The target was the N-terminal part of YpqP, a capsular polysaccharide biosynthesis enzyme from Bacillus: MPKQQAVELKPFFHDKTVLVTGGTGSIGSQIVKRLLLLTPKEVIVFSKDDSKQYVMKQKYADEKRLSFVLGDVRDYRRVNQVMKGVDIVFHAAALKQVPTCEDHPFEAIQTNLIGGQNVAEAALLQEVTHVINISTDKTVFLDMNDKTNKKKGLF

The starting binder was this antibody Fv: VH: QVQLVQSGAEVRKPGASVTVSCKTSGYTFTNYLIVWVRQAPGQGLEWMGVINPLTGYTYFAQKFKGRVTLTRDTSTSTVFMELSSLRSDDTAIYYCARDGGSAIQSLFGIRFGFWGQGTLVTVSS VL: DIVMTQSPLSLPVTPGEAASISCRSSQSLLFINPLNLLDWYLQKPGQSPQLLIYLASNRATGVPHRFSGSGSGTEFTLKISRVEAEDVGVYYCMQSLDDYTFGQGTKVEIK

Numbering runs sequentially along each chain, and binder residues carry VH or VL. The site centred on the target helix bearing Ile27, Gln30, Lys33, Arg34 and Leu37, flanked by an N-terminal loop around Leu9 and Pro11 and by hydrophobic residues such as Phe13 and Phe90. Every structure was computed, as was every verdict on binding; nothing was measured. Each step was compared with the best design so far, the parent sequence.

We begin with VH Thr55Ser, in CDR-H2, where the threonine rested against target Thr39. This variant gave a predicted gain in affinity and became the parent sequence. Serine kept the contact, while neighbouring VH Leu54 moved from target Thr39 to Pro11, and CDR-L1 loosened its hold on target Asp137 and Thr139. Removing a methyl group may have let CDR-H2 settle more comfortably.

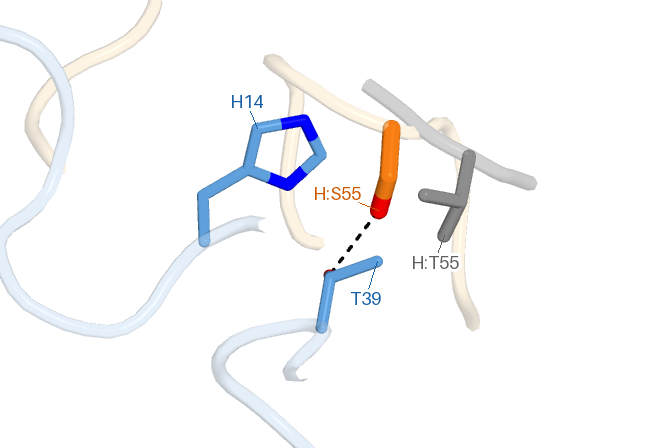
VH Thr55Ser beside target His14 and Thr39, with the old side chain gray, the new one orange and target residues blue. In every panel, a dashed line is a polar contact in that particular model; the discussion ignores those that don't recur across predictions.

The second step paired VL Ile32Arg with VL Asn33Ala in CDR-L1. The isoleucine touched target Ile27 and Ile134; the asparagine only grazed Asp137 and Lys138. The short version: likely no change in binding, so the parent sequence stayed. Arginine hydrogen-bonded to the target backbone at Ile134 and Thr136 but left Ile27, and alanine skimmed Asp137. Polar gains perhaps just offset the lost hydrophobic contact.

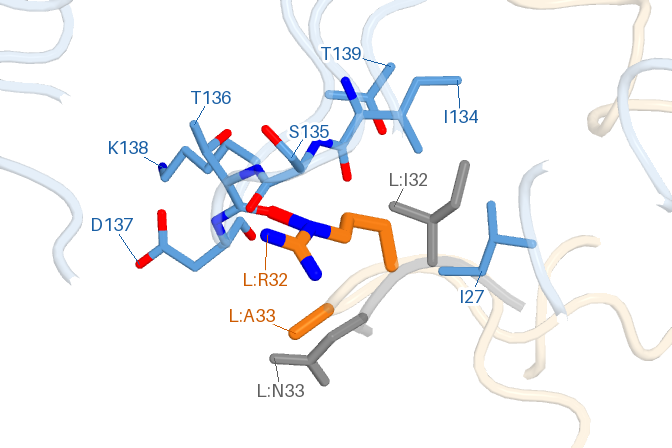
VL Ile32Arg and Asn33Ala with target Ile27 and the stretch from Ile134 to Thr139.

Next came VH Ile104Leu, in CDR-H3, where isoleucine sat among target Phe12, Phe13 and Phe141. With this swap applied, binding was expected to stay flat, and it was set aside. The pose shifted, and leucine kept Phe13 and Phe141 while trading Phe12 for Gln5. This aromatic patch apparently accepted either aliphatic shape.

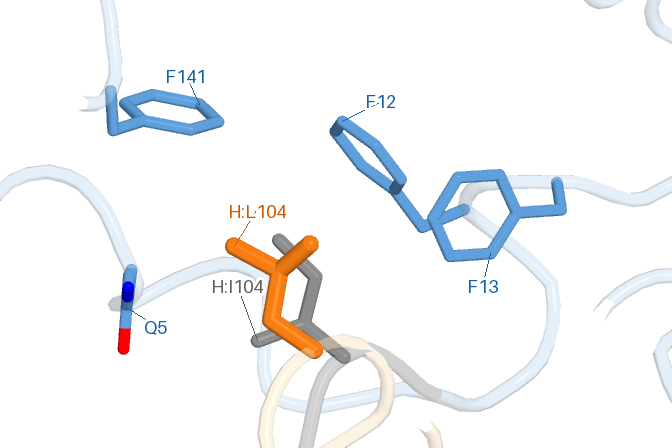
VH Ile104Leu among target Gln5, Phe12, Phe13 and Phe141.

In CDR-L3, VL Leu97Lys replaced a residue whose backbone hydrogen-bonded to target Arg34. When introduced, it had no predicted effect on binding and was not kept. The bond disappeared, and lysine merely brushed target Ser26 and Gln30. VH Ile104 meanwhile reached target Ile132, which may have compensated.

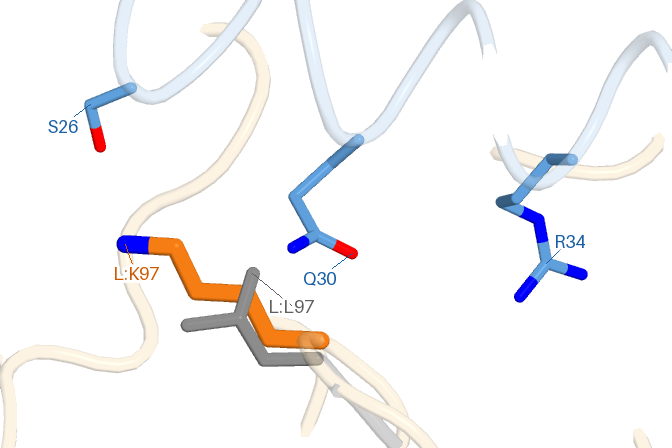
VL Leu97Lys near target Ser26, Gln30 and Arg34.

VL Leu97Gln changed that same leucine, with its backbone bond to target Arg34. It left modelled binding unchanged, and the parent sequence stood. Glutamine preserved the bond and leaned against target Gln30. Since leucine, lysine and glutamine fared alike, the side chain seemed to matter little here.

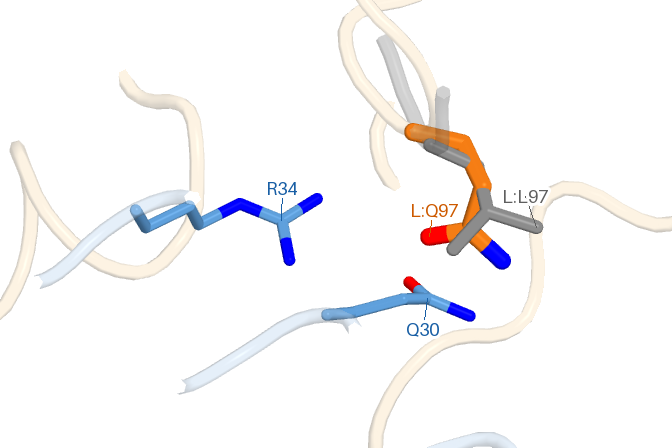
VL Leu97Gln with target Gln30 and Arg34.

Step six was VH Asn31Asp, in CDR-H1, where asparagine hydrogen-bonded to the backbone of target Leu9. The variant came out at parity in predicted affinity and was not adopted. Aspartate, lacking the amide's donor group, lost that bond and hardly reached target Lys10. New contacts elsewhere, VH Phe108 with target Phe155 and VL Asn33 with the Thr136 backbone, may have covered the loss.

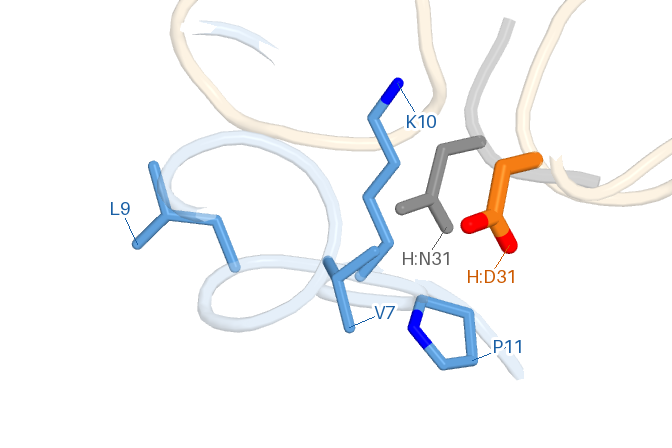
VH Asn31Asp beside target Val7, Leu9, Lys10 and Pro11.

VH Ile104Leu then returned alongside VH Gln105Glu. The isoleucine lay against target Phe12, Phe13 and Phe141, while the glutamine had no stable partner. In brief, binding was likely better, and both swaps entered the parent sequence. Leucine now met target Phe13, Phe141 and Leu154, and glutamate just grazed Phe155. Leucine alone had been neutral, so the glutamate or the combination probably mattered, though so faint a contact does not explain how.

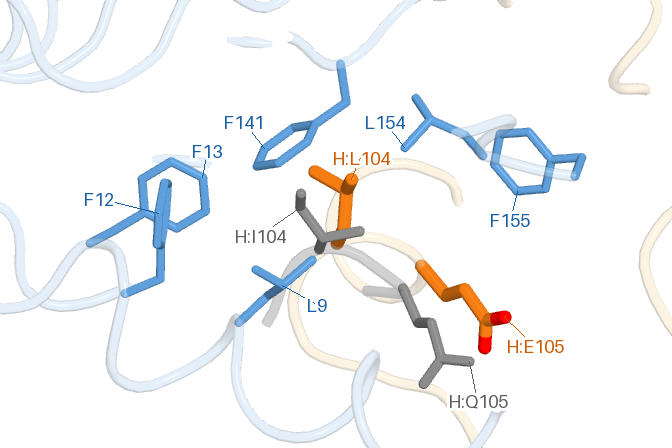
VH Ile104Leu and Gln105Glu with target Phe12, Phe13, Phe141, Leu154 and Phe155.

Also in CDR-H3, VH Ser102Thr was combined with VH Ser106Glu. The first serine had no lasting contact, and the second lightly touched target Arg34. With both applied, predicted binding stayed level, and neither was kept. Threonine reached target Leu38 and glutamate lay against Leu9, but VH Ser55 left Thr39. The contacts seemed rearranged more than improved.

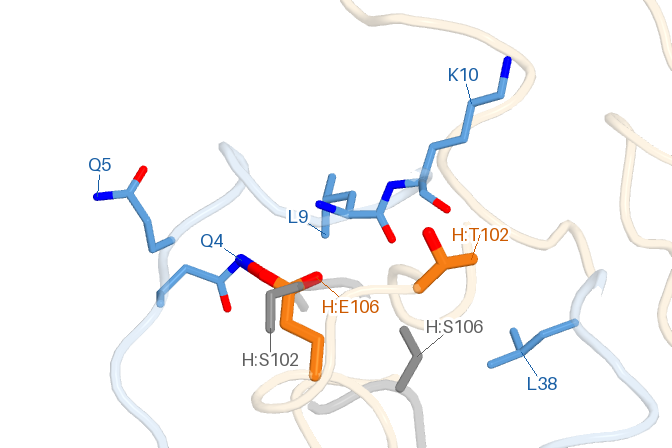
VH Ser102Thr and Ser106Glu near target Leu9, Lys10 and Leu38, with the old binder laid onto the new pose.

Step nine joined VH Tyr59Phe to VL Leu37Tyr. The CDR-H2 tyrosine rested on target Lys33 and Leu37, and the CDR-L1 leucine skimmed target Arg34. Together they impaired predicted binding and were dropped. Phenylalanine kept the same partners, the new tyrosine pressed against Arg34, and VH Leu107 lost target Leu38. The missing hydroxyl or crowding near Arg34 could have been responsible.

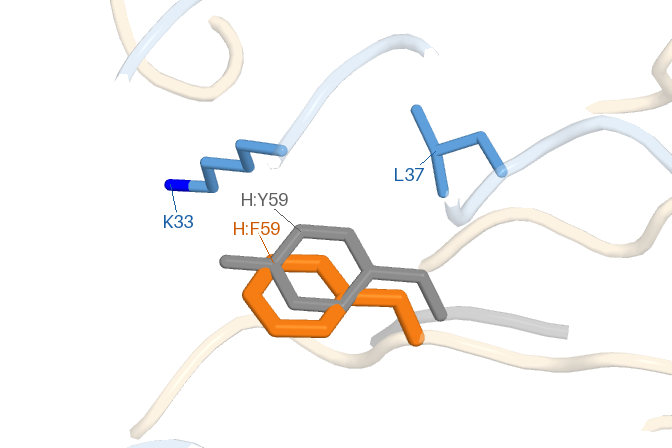
VH Tyr59Phe with target Lys33 and Leu37.

Then came VH Leu33Ile with VH Asn52Glu. The leucine made glancing contact with target Leu37, and the asparagine hydrogen-bonded to that residue's backbone. The pair greatly weakened modelled binding and was discarded. Isoleucine sat against Leu37, while glutamate gave up the backbone bond for a salt bridge to target Lys10, and VH Ser55 lost Thr39. A salt bridge to a flexible lysine may have been a poor substitute, although neither swap was tested alone.

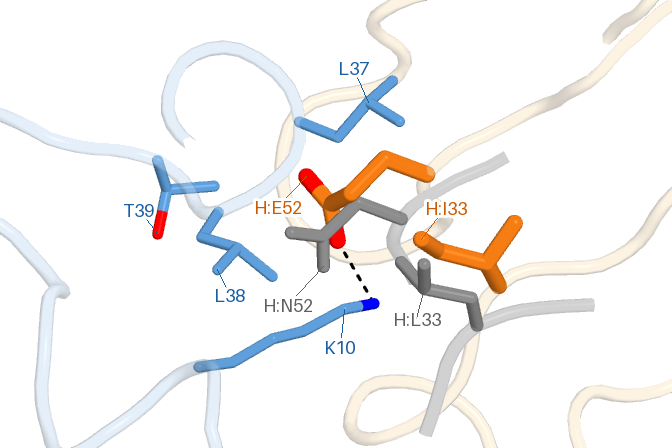
VH Asn52Glu and Leu33Ile with target Lys10, Leu37, Leu38 and Thr39.

VH Tyr57Arg was tried with VL Leu35Trp. The tyrosine covered target Leu36, Leu37 and Arg65, and the leucine touched Phe155. This variant showed a predicted loss of affinity, so the parent sequence remained. The pose shifted. Arginine bridged to target Glu63, but abandoned the leucines and sat near the like charge of Arg65, while tryptophan reached target Met1, Pro2 and Phe141. Lost hydrophobic cover, repulsion and added bulk were all plausible costs.

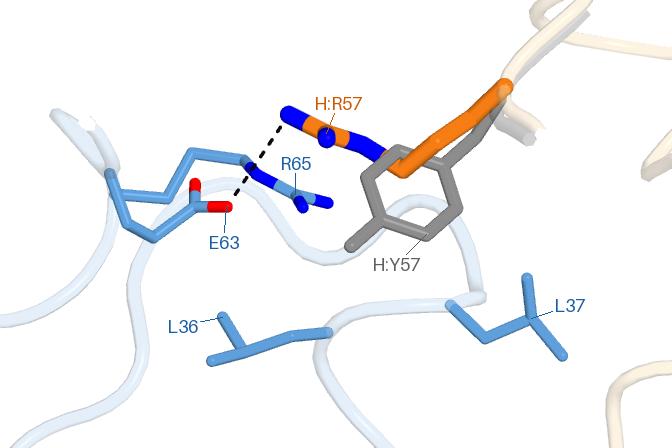
VH Tyr57Arg with target Leu36, Leu37, Glu63 and Arg65.

Step twelve combined VL Phe31Val with VL Leu97Lys. The phenylalanine lay across target Ile27, Gln30 and Arg34, and the leucine's backbone bonded to Arg34. The short version: likely better binding, and both swaps joined the parent sequence. Valine kept Ile27 and Gln30 and bonded through its backbone to target Ser26, while the lysine's backbone bonded to Gln30 and Lys33. VH Phe108 gained target Ile27 and Gln30, though VH Leu107 lost Phe13 and its bond to Arg34. Removing the ring perhaps let the loops reseat along the helix. Lysine alone had been neutral earlier, but valine was never tested separately.

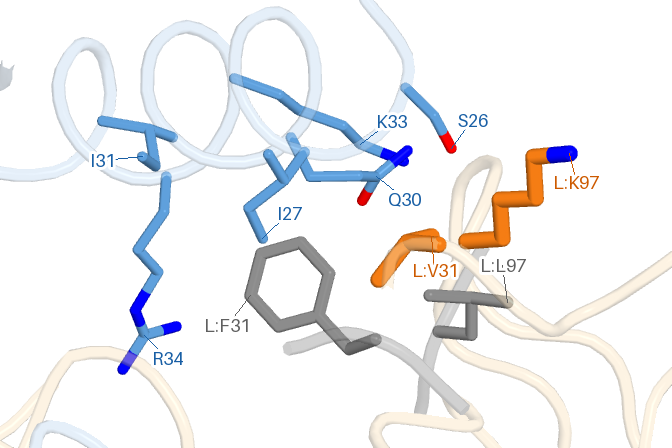
VL Phe31Val and Leu97Lys along target Ser26, Ile27, Gln30, Lys33 and Arg34.

Next were VH Ser106Tyr and VL Asp99Tyr. The serine had no steady partner, and the CDR-L3 aspartate was in faint contact with target Lys33. With these applied, binding was predicted to fall steeply, and both were dropped. The VH tyrosine found no partner, the VL one only brushed target Leu37, and VH Leu104 lost Phe13 and Leu154. The added bulk may have unseated CDR-H3, and losing an acid near Lys33 may also have hurt.

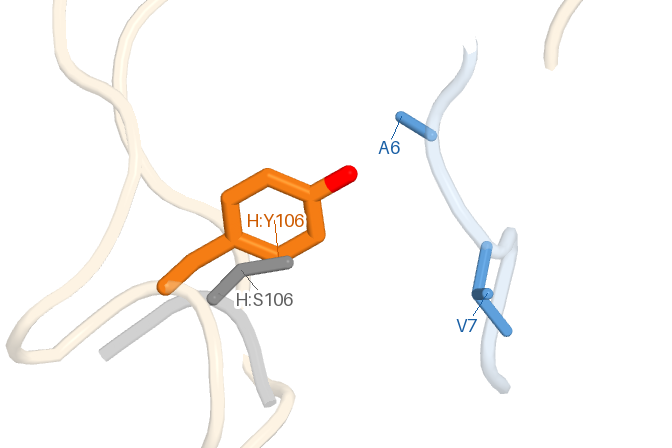
VH Ser106Tyr near target Ala6 and Val7.

VH Asn31Asp was then applied to the current parent sequence, where asparagine still bonded to the target Leu9 backbone. Introduced here, it severely impaired predicted binding and was not kept. Aspartate only grazed target Lys10 and Pro11. VH Leu54 lost Pro11 and VH Phe108 lost Gln30, although VL Tyr100 gained a hydrogen bond to Arg34. A swap tolerated earlier was now costly, perhaps because the reseated interface depended more on this anchor.

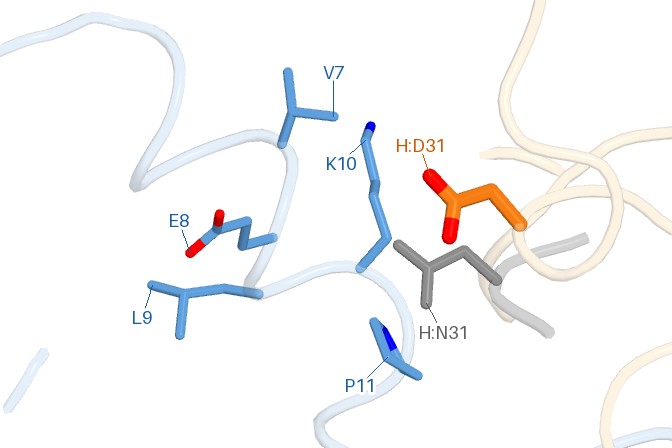
VH Asn31Asp beside the target stretch from Val7 to Pro11.

Step fifteen paired VH Ser102Thr with VL Ala60Phe. By now the serine touched target Pro11 and shared a backbone hydrogen bond with Phe12, while the CDR-L2 alanine had no stable contact. The swaps had no effect on computed binding and were left out. Threonine preserved both interactions and added target Leu38, and phenylalanine engaged nothing. A bond between backbones would be expected to survive so modest a change.

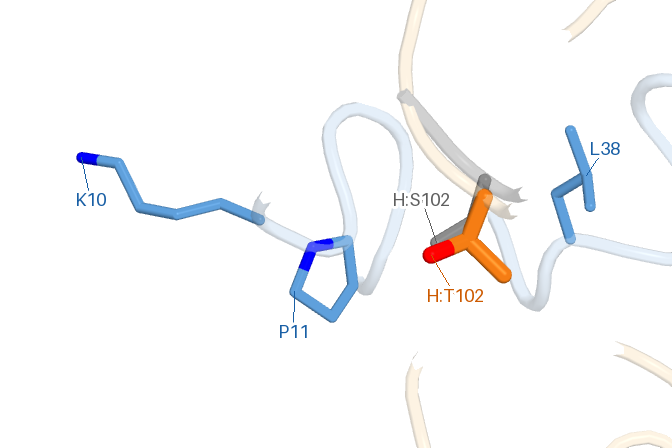
VH Ser102Thr with target Lys10, Pro11 and Leu38.

VH Asn31Asp was also combined with VH Ser106Glu, replacing the asparagine bonded to target Leu9 and a serine with no regular partner. The variant suffered a large loss of predicted affinity and was discarded. Aspartate lay against target Pro11 without the bond, glutamate touched Leu38, and VH Leu104 and Phe108 lost Leu154 and Ile27 respectively. Given its effect alone in this parent sequence, the aspartate was the likelier cause.

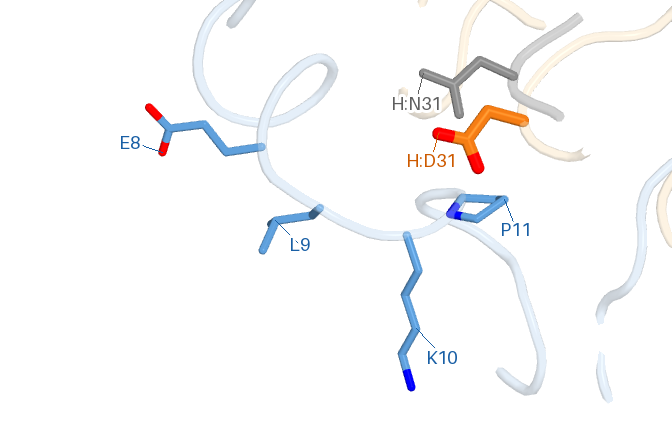
VH Asn31Asp with target Glu8, Leu9, Lys10 and Pro11.

VH Ser106Glu was then paired with VL Ala60Phe, at positions that both lacked steady target contact. In short, there was likely no change in binding, and the parent sequence stood. Neither new side chain engaged the target, though VH Arg111 came against Arg34. This tolerance of glutamate further implicated the aspartate in the previous step.

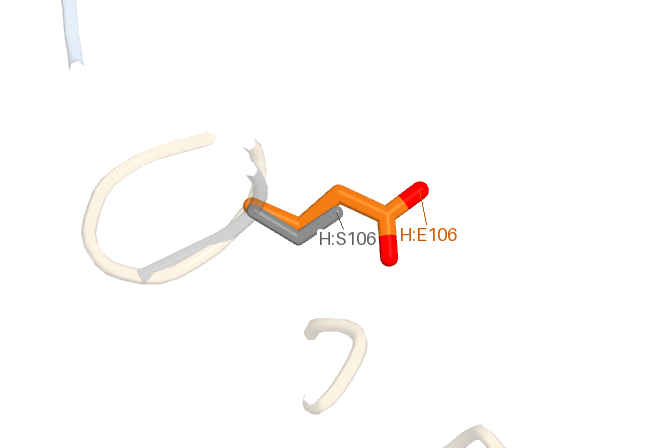
VH Ser106Glu, with no target residue close enough to be drawn.

The best design overall was the one from step twelve, carrying VH Thr55Ser, Ile104Leu and Gln105Glu with VL Phe31Val and Leu97Lys. It was predicted to bind far better than the start, through a confidently modelled interface.

Its sequence was: VH: QVQLVQSGAEVRKPGASVTVSCKTSGYTFTNYLIVWVRQAPGQGLEWMGVINPLSGYTYFAQKFKGRVTLTRDTSTSTVFMELSSLRSDDTAIYYCARDGGSALESLFGIRFGFWGQGTLVTVSS VL: DIVMTQSPLSLPVTPGEAASISCRSSQSLLVINPLNLLDWYLQKPGQSPQLLIYLASNRATGVPHRFSGSGSGTEFTLKISRVEAEDVGVYYCMQSKDDYTFGQGTKVEIK

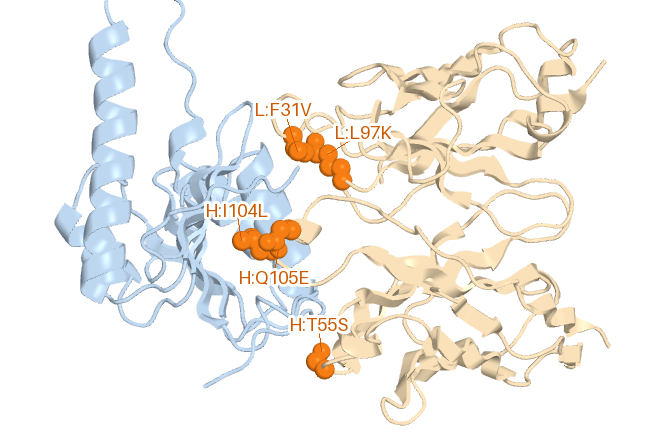
The final complex, with the target pale blue, the binder pale orange and side chains that differ from the start as orange spheres.

So what did this target want? The predictions favored a hydrophobic CDR-H3, with VH Leu104 among target Phe12, Phe13, Phe90 and Phe141, VH Leu107 against Phe90 and Leu154, and VH Phe108 against Ile27 and Ile31. Around that core they favored hydrogen bonds to the target backbone: from the neutral amides of VH Asn31 and Asn52 to Leu9 and Leu37, and from the backbone of a small residue at VH 102 to Phe12. They also favored small side chains at VH 55 and VL 31, with the backbones of VL 31 and 97 bonding along the target helix, and retained an aromatic at VH 57 over target Leu37.

The predictions argued against an acid at VH 31 in the improved interface and, less certainly because those swaps came in pairs, against an acid at VH 52, arginine at VH 57, removing the hydroxyl at VH 59, and large aromatics at VH 106 or VL 35, 37 and 99. New salt bridges did not rescue the designs that made them; the predictions favored keeping the hydrophobic core seated and the backbone anchors intact.